# Working through a nanobody interface with a glyoxalase-like domain

The starting design was a 115-residue nanobody (VHH) that sat with its CDR2 against a helix and the following loop of the target, a glyoxalase-like domain protein from Alphaproteobacteria.

Target sequence: MLKGAVLYAKSLENLTQFYLQIGGQITDERKGEFSAITNRGSELIILQAPSEIASQIVINDPPAIRSATPLKLILETSSIEDTLHEILKFGGRPVPGAKLWKFRQYLVQDIVDPEGNVVQLWQSE

Starting nanobody: QVQLVESGGALVQPGGSLRLSCAASGFTFPIEVLRWYRQAPGKEREWVAGMFAENGITSYEDSVKGRFTISRDDARNTVYLQMNSLKPEDTAVYYCNVLSDGNYWGQGTQVTVSS

Every structure and effect on binding described here came from computation, with no experiment behind it. Numbering runs sequentially along each chain and follows no antibody scheme.

At the centre, binder F52 rested on target L84, I87, L88, R93 and P94. Binder W47, I57, T58 and S59 lined the helix, between them covering target L84, H85, L88 and K89. Along the loop, binder E32 and E54 formed salt bridges with target R93 and K99, respectively. In CDR3, binder L99 and N103 reached a separate target loop at D61 and P62.

## Step 1: N103A

Binder N103 in CDR3 lay against target D61 and hydrogen-bonded to it. Following N103A, the binder was predicted to bind less tightly, so the parent sequence stayed.

The variant could not be placed reliably. Alanine has no side-chain amide, so losing the bond to D61 was a plausible cause.

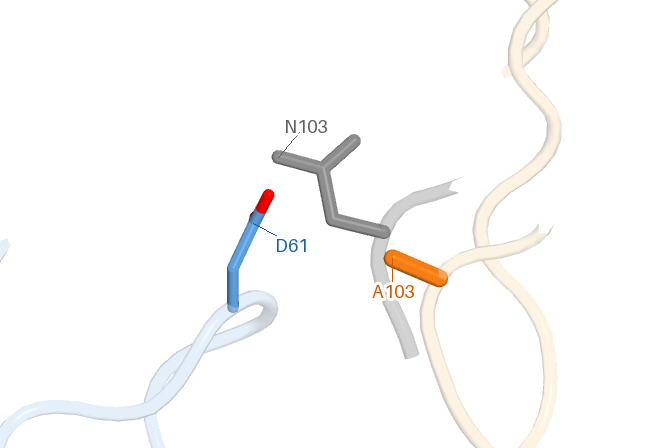
N103A beside target D61, with the old side chain gray, the new one orange and target residues blue. Here and below, any dashes link polar atoms that lie close in one sampled model; only those that persist from model to model count as bonds in the text.

## Step 2: S59E

Binder S59 in CDR2 touched target L88 and K89. Where S59E was made, the computed affinity climbed, and the change was kept.

Glutamate retained both contacts and hydrogen-bonded to target H85. Its reach and negative charge probably suited a helix face carrying histidine and lysine. Elsewhere, binder N103 gained a backbone hydrogen bond with target D61, while binder W47 left target L88.

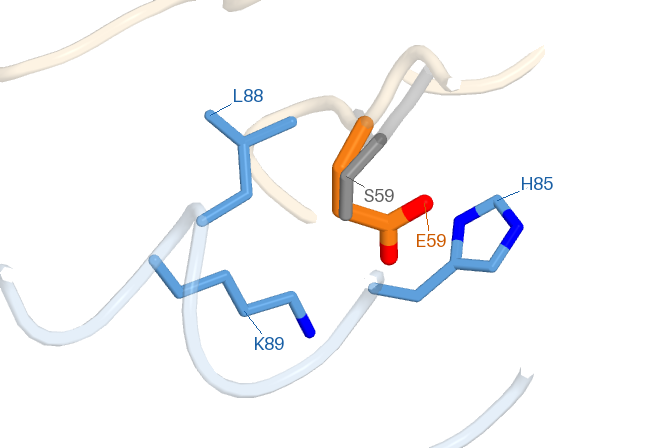
S59E with target H85, L88 and K89.

## Step 3: N55I

Binder N55 in CDR2 only grazed target L84 and P94. The N55I form was modelled to grip the target more tightly and became the parent sequence.

Isoleucine made equally faint contact, although the salt bridge from binder E54 to target K99, seen in the starting design, reappeared. A nonpolar side chain may have suited these hydrophobic neighbours, but the direct contacts did not explain the gain.

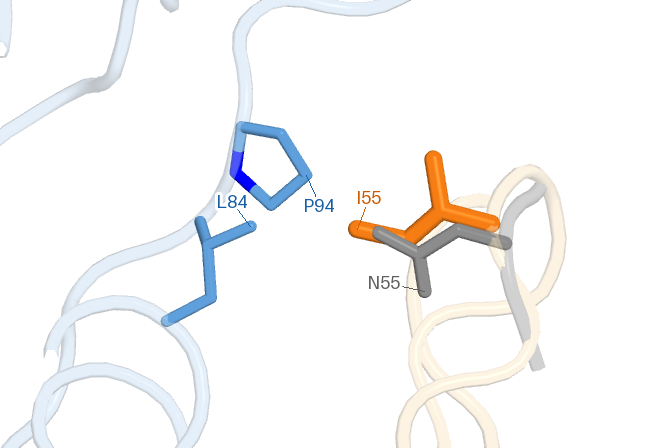
N55I near target L84 and P94.

## Step 4: E59S/G102R

In the parent sequence, binder E59 hydrogen-bonded to target H85, touched L88 and paired with K89, while binder G102 in CDR3 skimmed target D61 and P62. If I had to sum up the prediction for E59S/G102R, it would be far worse. Both were dropped.

Serine still contacted H85 and L88 but lost K89, arginine added no firm contact, and binder V33 left target R93. Giving up the glutamate probably hurt, in line with step 2, though G102R may have contributed.

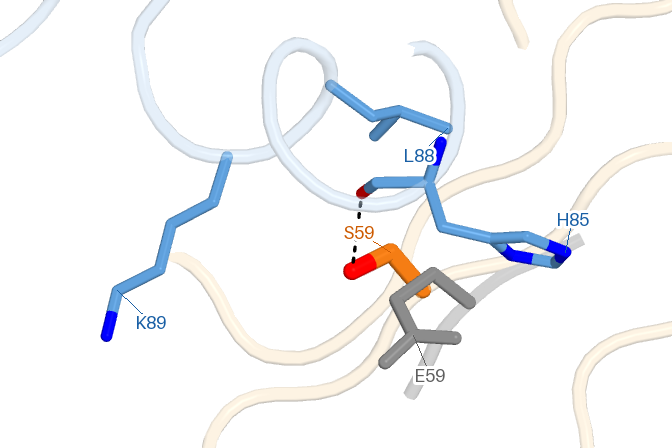
E59S with target H85, L88 and K89.

## Step 5: L99V

Binder L99 in CDR3 leaned on target P62. With L99V, the binder was expected to bind about as tightly, and the parent sequence kept leucine.

Valine still reached P62, suggesting that a smaller hydrophobic side chain sufficed. The salt bridge between binder E54 and target K99 disappeared without evident cost.

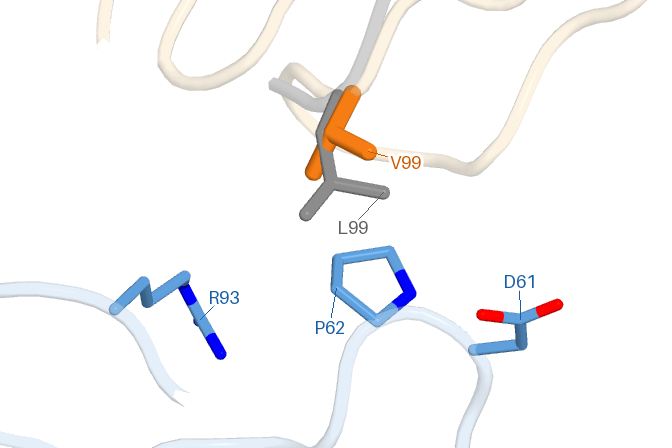
L99V with target D61, P62 and R93.

## Step 6: T58Y

Binder T58 in CDR2 hydrogen-bonded through its backbone to target H85. Following T58Y, tighter binding was predicted, and tyrosine was carried forward.

Tyrosine itself hardly met target H85 and L88. However, binder R35 in CDR1 now lay against L88 and hydrogen-bonded to the target backbone at I87 and L88. Binder E32 lost target R93 and P96, and binder V33 also lost R93. The benefit was probably indirect, through a shift that let arginine reach carbonyls at the helix end.

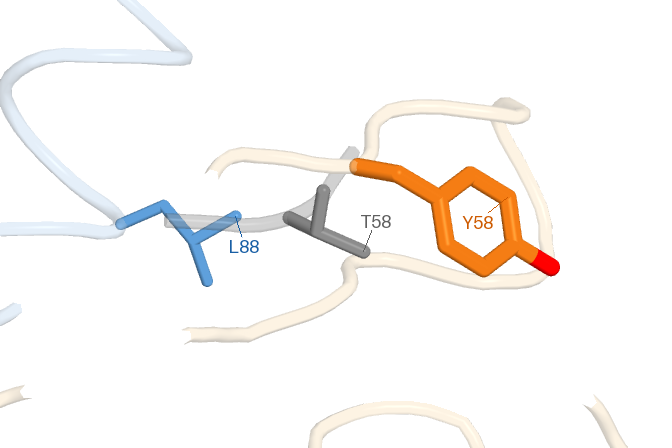
T58Y near target L88.

## Step 7: G50E/E54D

In CDR2, binder G50 just brushed target L88, and binder E54 hydrogen-bonded to the backbone of target G97. Where G50E/E54D was made, predicted affinity fell sharply, and the pair was discarded.

No dependable binding pose emerged. Glutamate may have crowded a charge against L88, or the shorter aspartate may have missed G97; the two effects could not be separated.

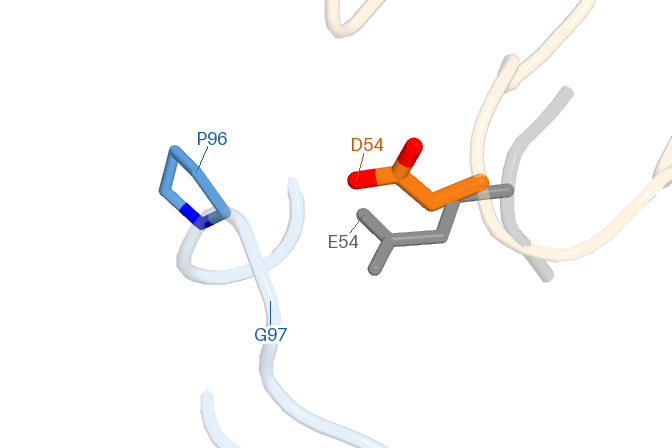
E54D laid onto the earlier design's pose, with target P96 and G97.

## Step 8: F52Y/L99I

Binder F52 occupied the patch of target L84, I87, L88, R93 and P94, while binder L99 touched target P62 and R93. The F52Y/L99I form was computed to grip far less tightly and was not kept.

Tyrosine hydrogen-bonded to the backbone of L84 and L88 but lost I87 and R93, and isoleucine retained only P62. Binder R35 let go of the helix as binder E32 returned to target R93. The added hydroxyl may have disturbed the seating, although L99I was not tested alone.

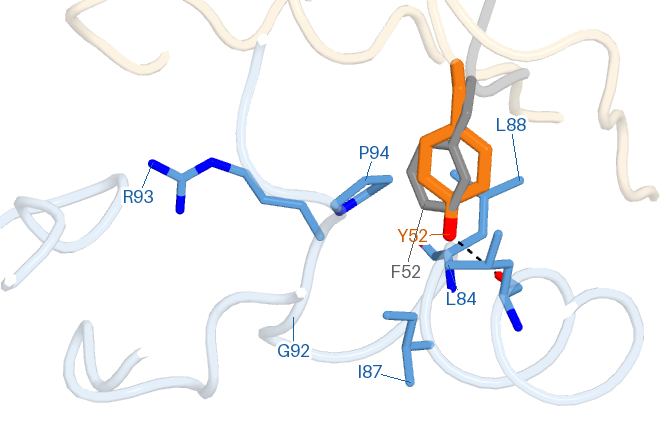
F52Y among target L84, I87, L88, G92, R93 and P94.

## Step 9: E54A

Binder E54 held the target loop through a hydrogen bond to the G97 backbone. In short, the prediction for E54A was much worse, so glutamate stayed.

The variant's placement was uncertain. Alanine cannot make a side-chain hydrogen bond, which suggested that a long polar group mattered here, a reading also compatible with step 7.

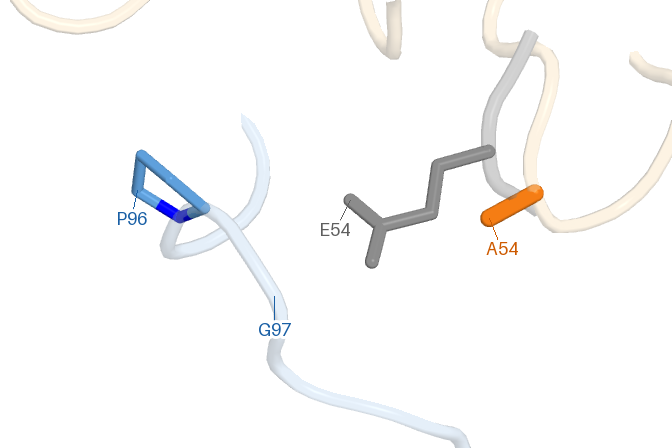
E54A beside target P96 and G97.

## Step 10: E59Q/L99Y

Binder E59 now rested on target H85, and binder L99 on target P62 and R93. With E59Q/L99Y, the binder was expected to bind far less tightly, and neither change was retained.

There was no trustworthy pose to inspect. Removing the charge near target K89 or forcing a bulky ring beside P62 could each have been responsible.

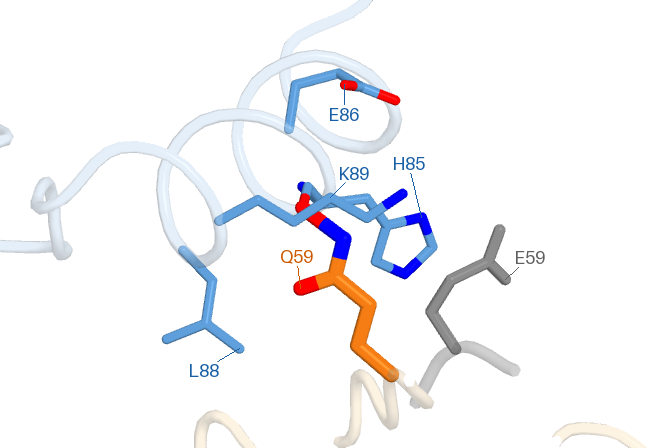
E59Q with target H85, E86, L88 and K89.

## Step 11: Y58L

Binder Y58 made only glancing contact with target H85 and L88. Following Y58L, the binder was predicted to bind much less tightly, so tyrosine remained.

Leucine restored the backbone bond to H85, and binder E32 and E59 regained salt bridges with target R93 and K89. Binder R35, however, lost its hold on the helix, which apparently mattered more than those gains.

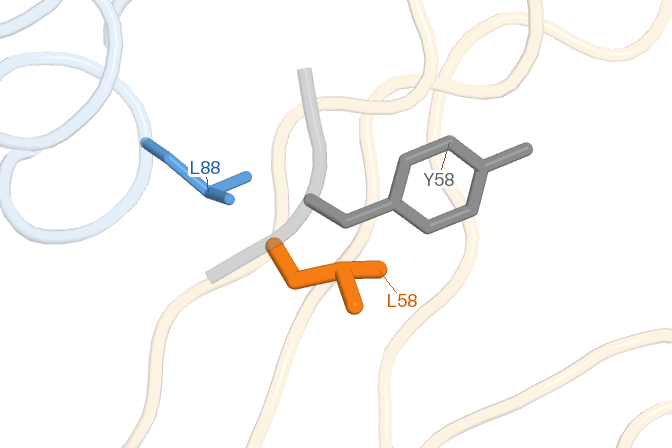
Y58L near target L88.

## Step 12: R35Y

Binder R35 hydrogen-bonded to the backbone of target I87, L88 and G92 and lay against L88. Where R35Y was made, modelled affinity dropped steeply, and arginine was kept.

The variant found no convincing position. Arginine can donate hydrogen bonds to several carbonyls at once, a role tyrosine probably could not fill.

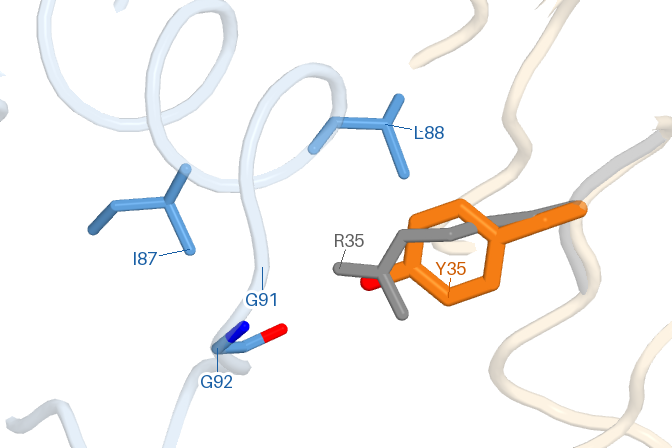
R35Y laid onto the earlier design's pose, with target I87, L88, G91 and G92.

## Step 13: G102K/N103Y

Binder G102 sat at the fringe of target D61 and P62, and binder N103 hydrogen-bonded to D61. The G102K/N103Y form was predicted to grip less tightly, leaving the parent sequence unchanged.

Tyrosine covered D61 and P62 without the hydrogen bond, and lysine scarcely reached P62. Despite new polar contacts along the helix, binder F52 lost target L84, and binder K65 approached the like-charged target K89. The missing D61 bond would fit step 1, but neither change was isolated.

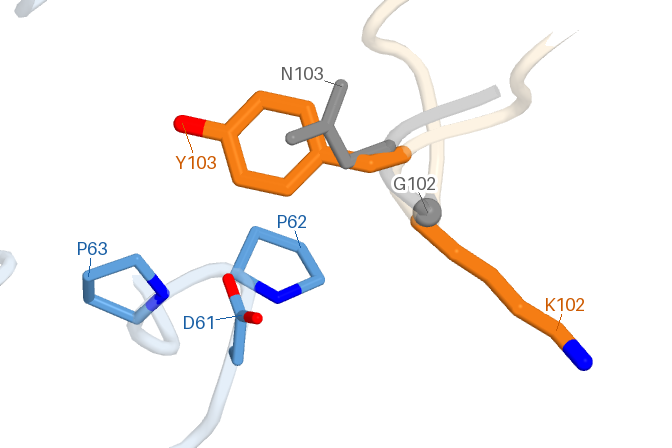
G102K/N103Y with target D61, P62 and P63.

## Step 14: M51K/I57T

In CDR2, binder M51 had marginal contact with target L88, while binder I57 pressed against target L84 and H85. Put briefly, the computed verdict on M51K/I57T was far worse, and both were set aside.

The complex could not be modelled with confidence. Threonine may have weakened the hydrophobic cover over L84, or lysine may have unsettled CDR2 itself.

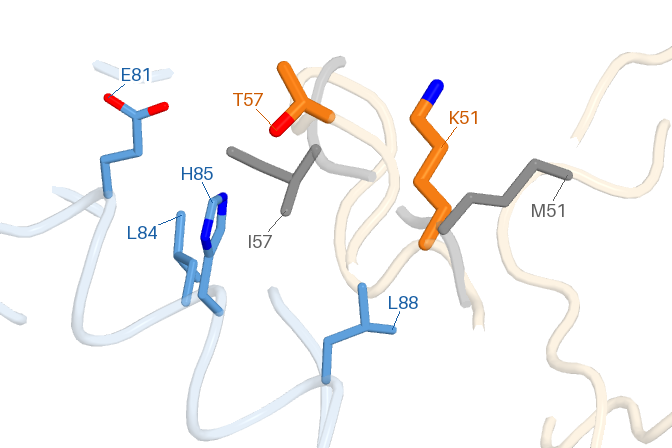
M51K/I57T laid onto the earlier design's pose, with target E81, L84, H85 and L88.

## Step 15: Y58M

Binder Y58 still only skirted target H85 and L88. With Y58M, the binder was expected to bind less tightly, and tyrosine again stayed.

As with leucine, the backbone bond to H85 and binder E32's contacts returned while binder R35 disengaged. Threonine, leucine and methionine all shared this arrangement, suggesting that the aromatic side chain favoured the alternative seating.

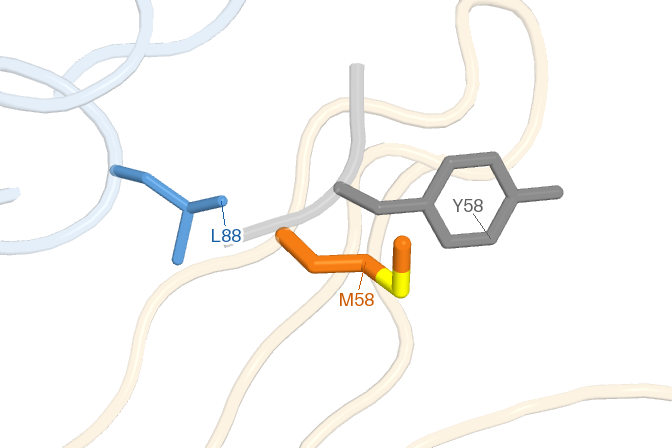
Y58M near target L88.

## Step 16: E32D/L99V

Binder E32 in CDR1 had no consistent target contact in the parent sequence, while binder L99 touched target P62 and R93. Following E32D/L99V, the binder was predicted to bind more tightly, and both changes were kept.

Aspartate also made no lasting contact, and valine kept the same partners, so the contacts did not explain the gain. L99V had been neutral in step 5, but on a different parent sequence, so E32D could not take sole credit.

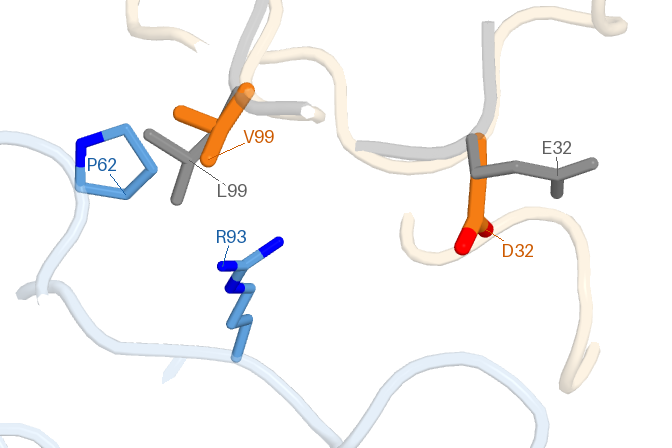
E32D/L99V with target P62 and R93.

## The resulting design

The best design carried E32D/N55I/T58Y/S59E/L99V and was predicted to bind far more tightly than the start, with a confidently modelled interface. In it, binder I55 rested on target L84, P94 and K99, and the backbone of binder S100 hydrogen-bonded to target R93.

Final nanobody: QVQLVESGGALVQPGGSLRLSCAASGFTFPIDVLRWYRQAPGKEREWVAGMFAEIGIYEYEDSVKGRFTISRDDARNTVYLQMNSLKPEDTAVYYCNVVSDGNYWGQGTQVTVSS

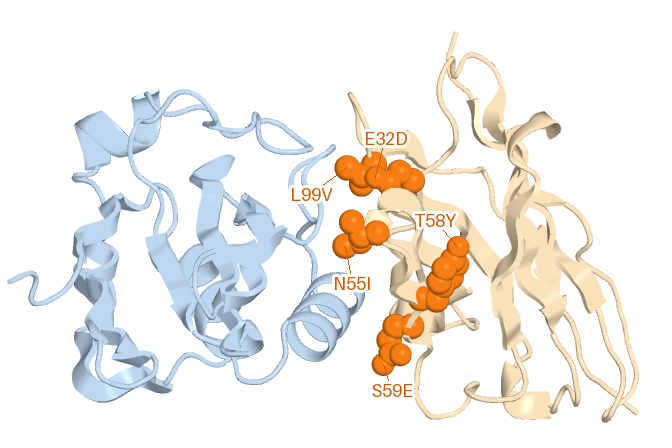
The whole final complex, with the target pale blue, the binder pale orange and side chains that differ from the start as orange spheres.

## What this target wants from a binder

The predictions favoured hydrophobic cover over target L84, L88 and P94, supplied by binder F52, W47, I55 and I57. Around it, they favoured specific polar side chains on the binder: arginine at 35 for the target backbone at I87, L88 and G92, glutamate at 54 for target G97, glutamate at 59 beside target H85 and K89, and asparagine at 103 for target D61. Tyrosine was preferred at binder position 58, apparently because it helped R35 engage, and leucine or valine served at binder position 99.

The predictions argued against stripping binder E54 or N103 to alanine, replacing R35 with tyrosine, or putting a nonaromatic side chain at 58. Charges at binder positions 50, 51 and 102, tyrosine at 52 or 99, and threonine at 57 were also suspect, though tested only in pairs. Regaining the salt bridge to target R93 never made up for losing binder R35's hold on the helix end.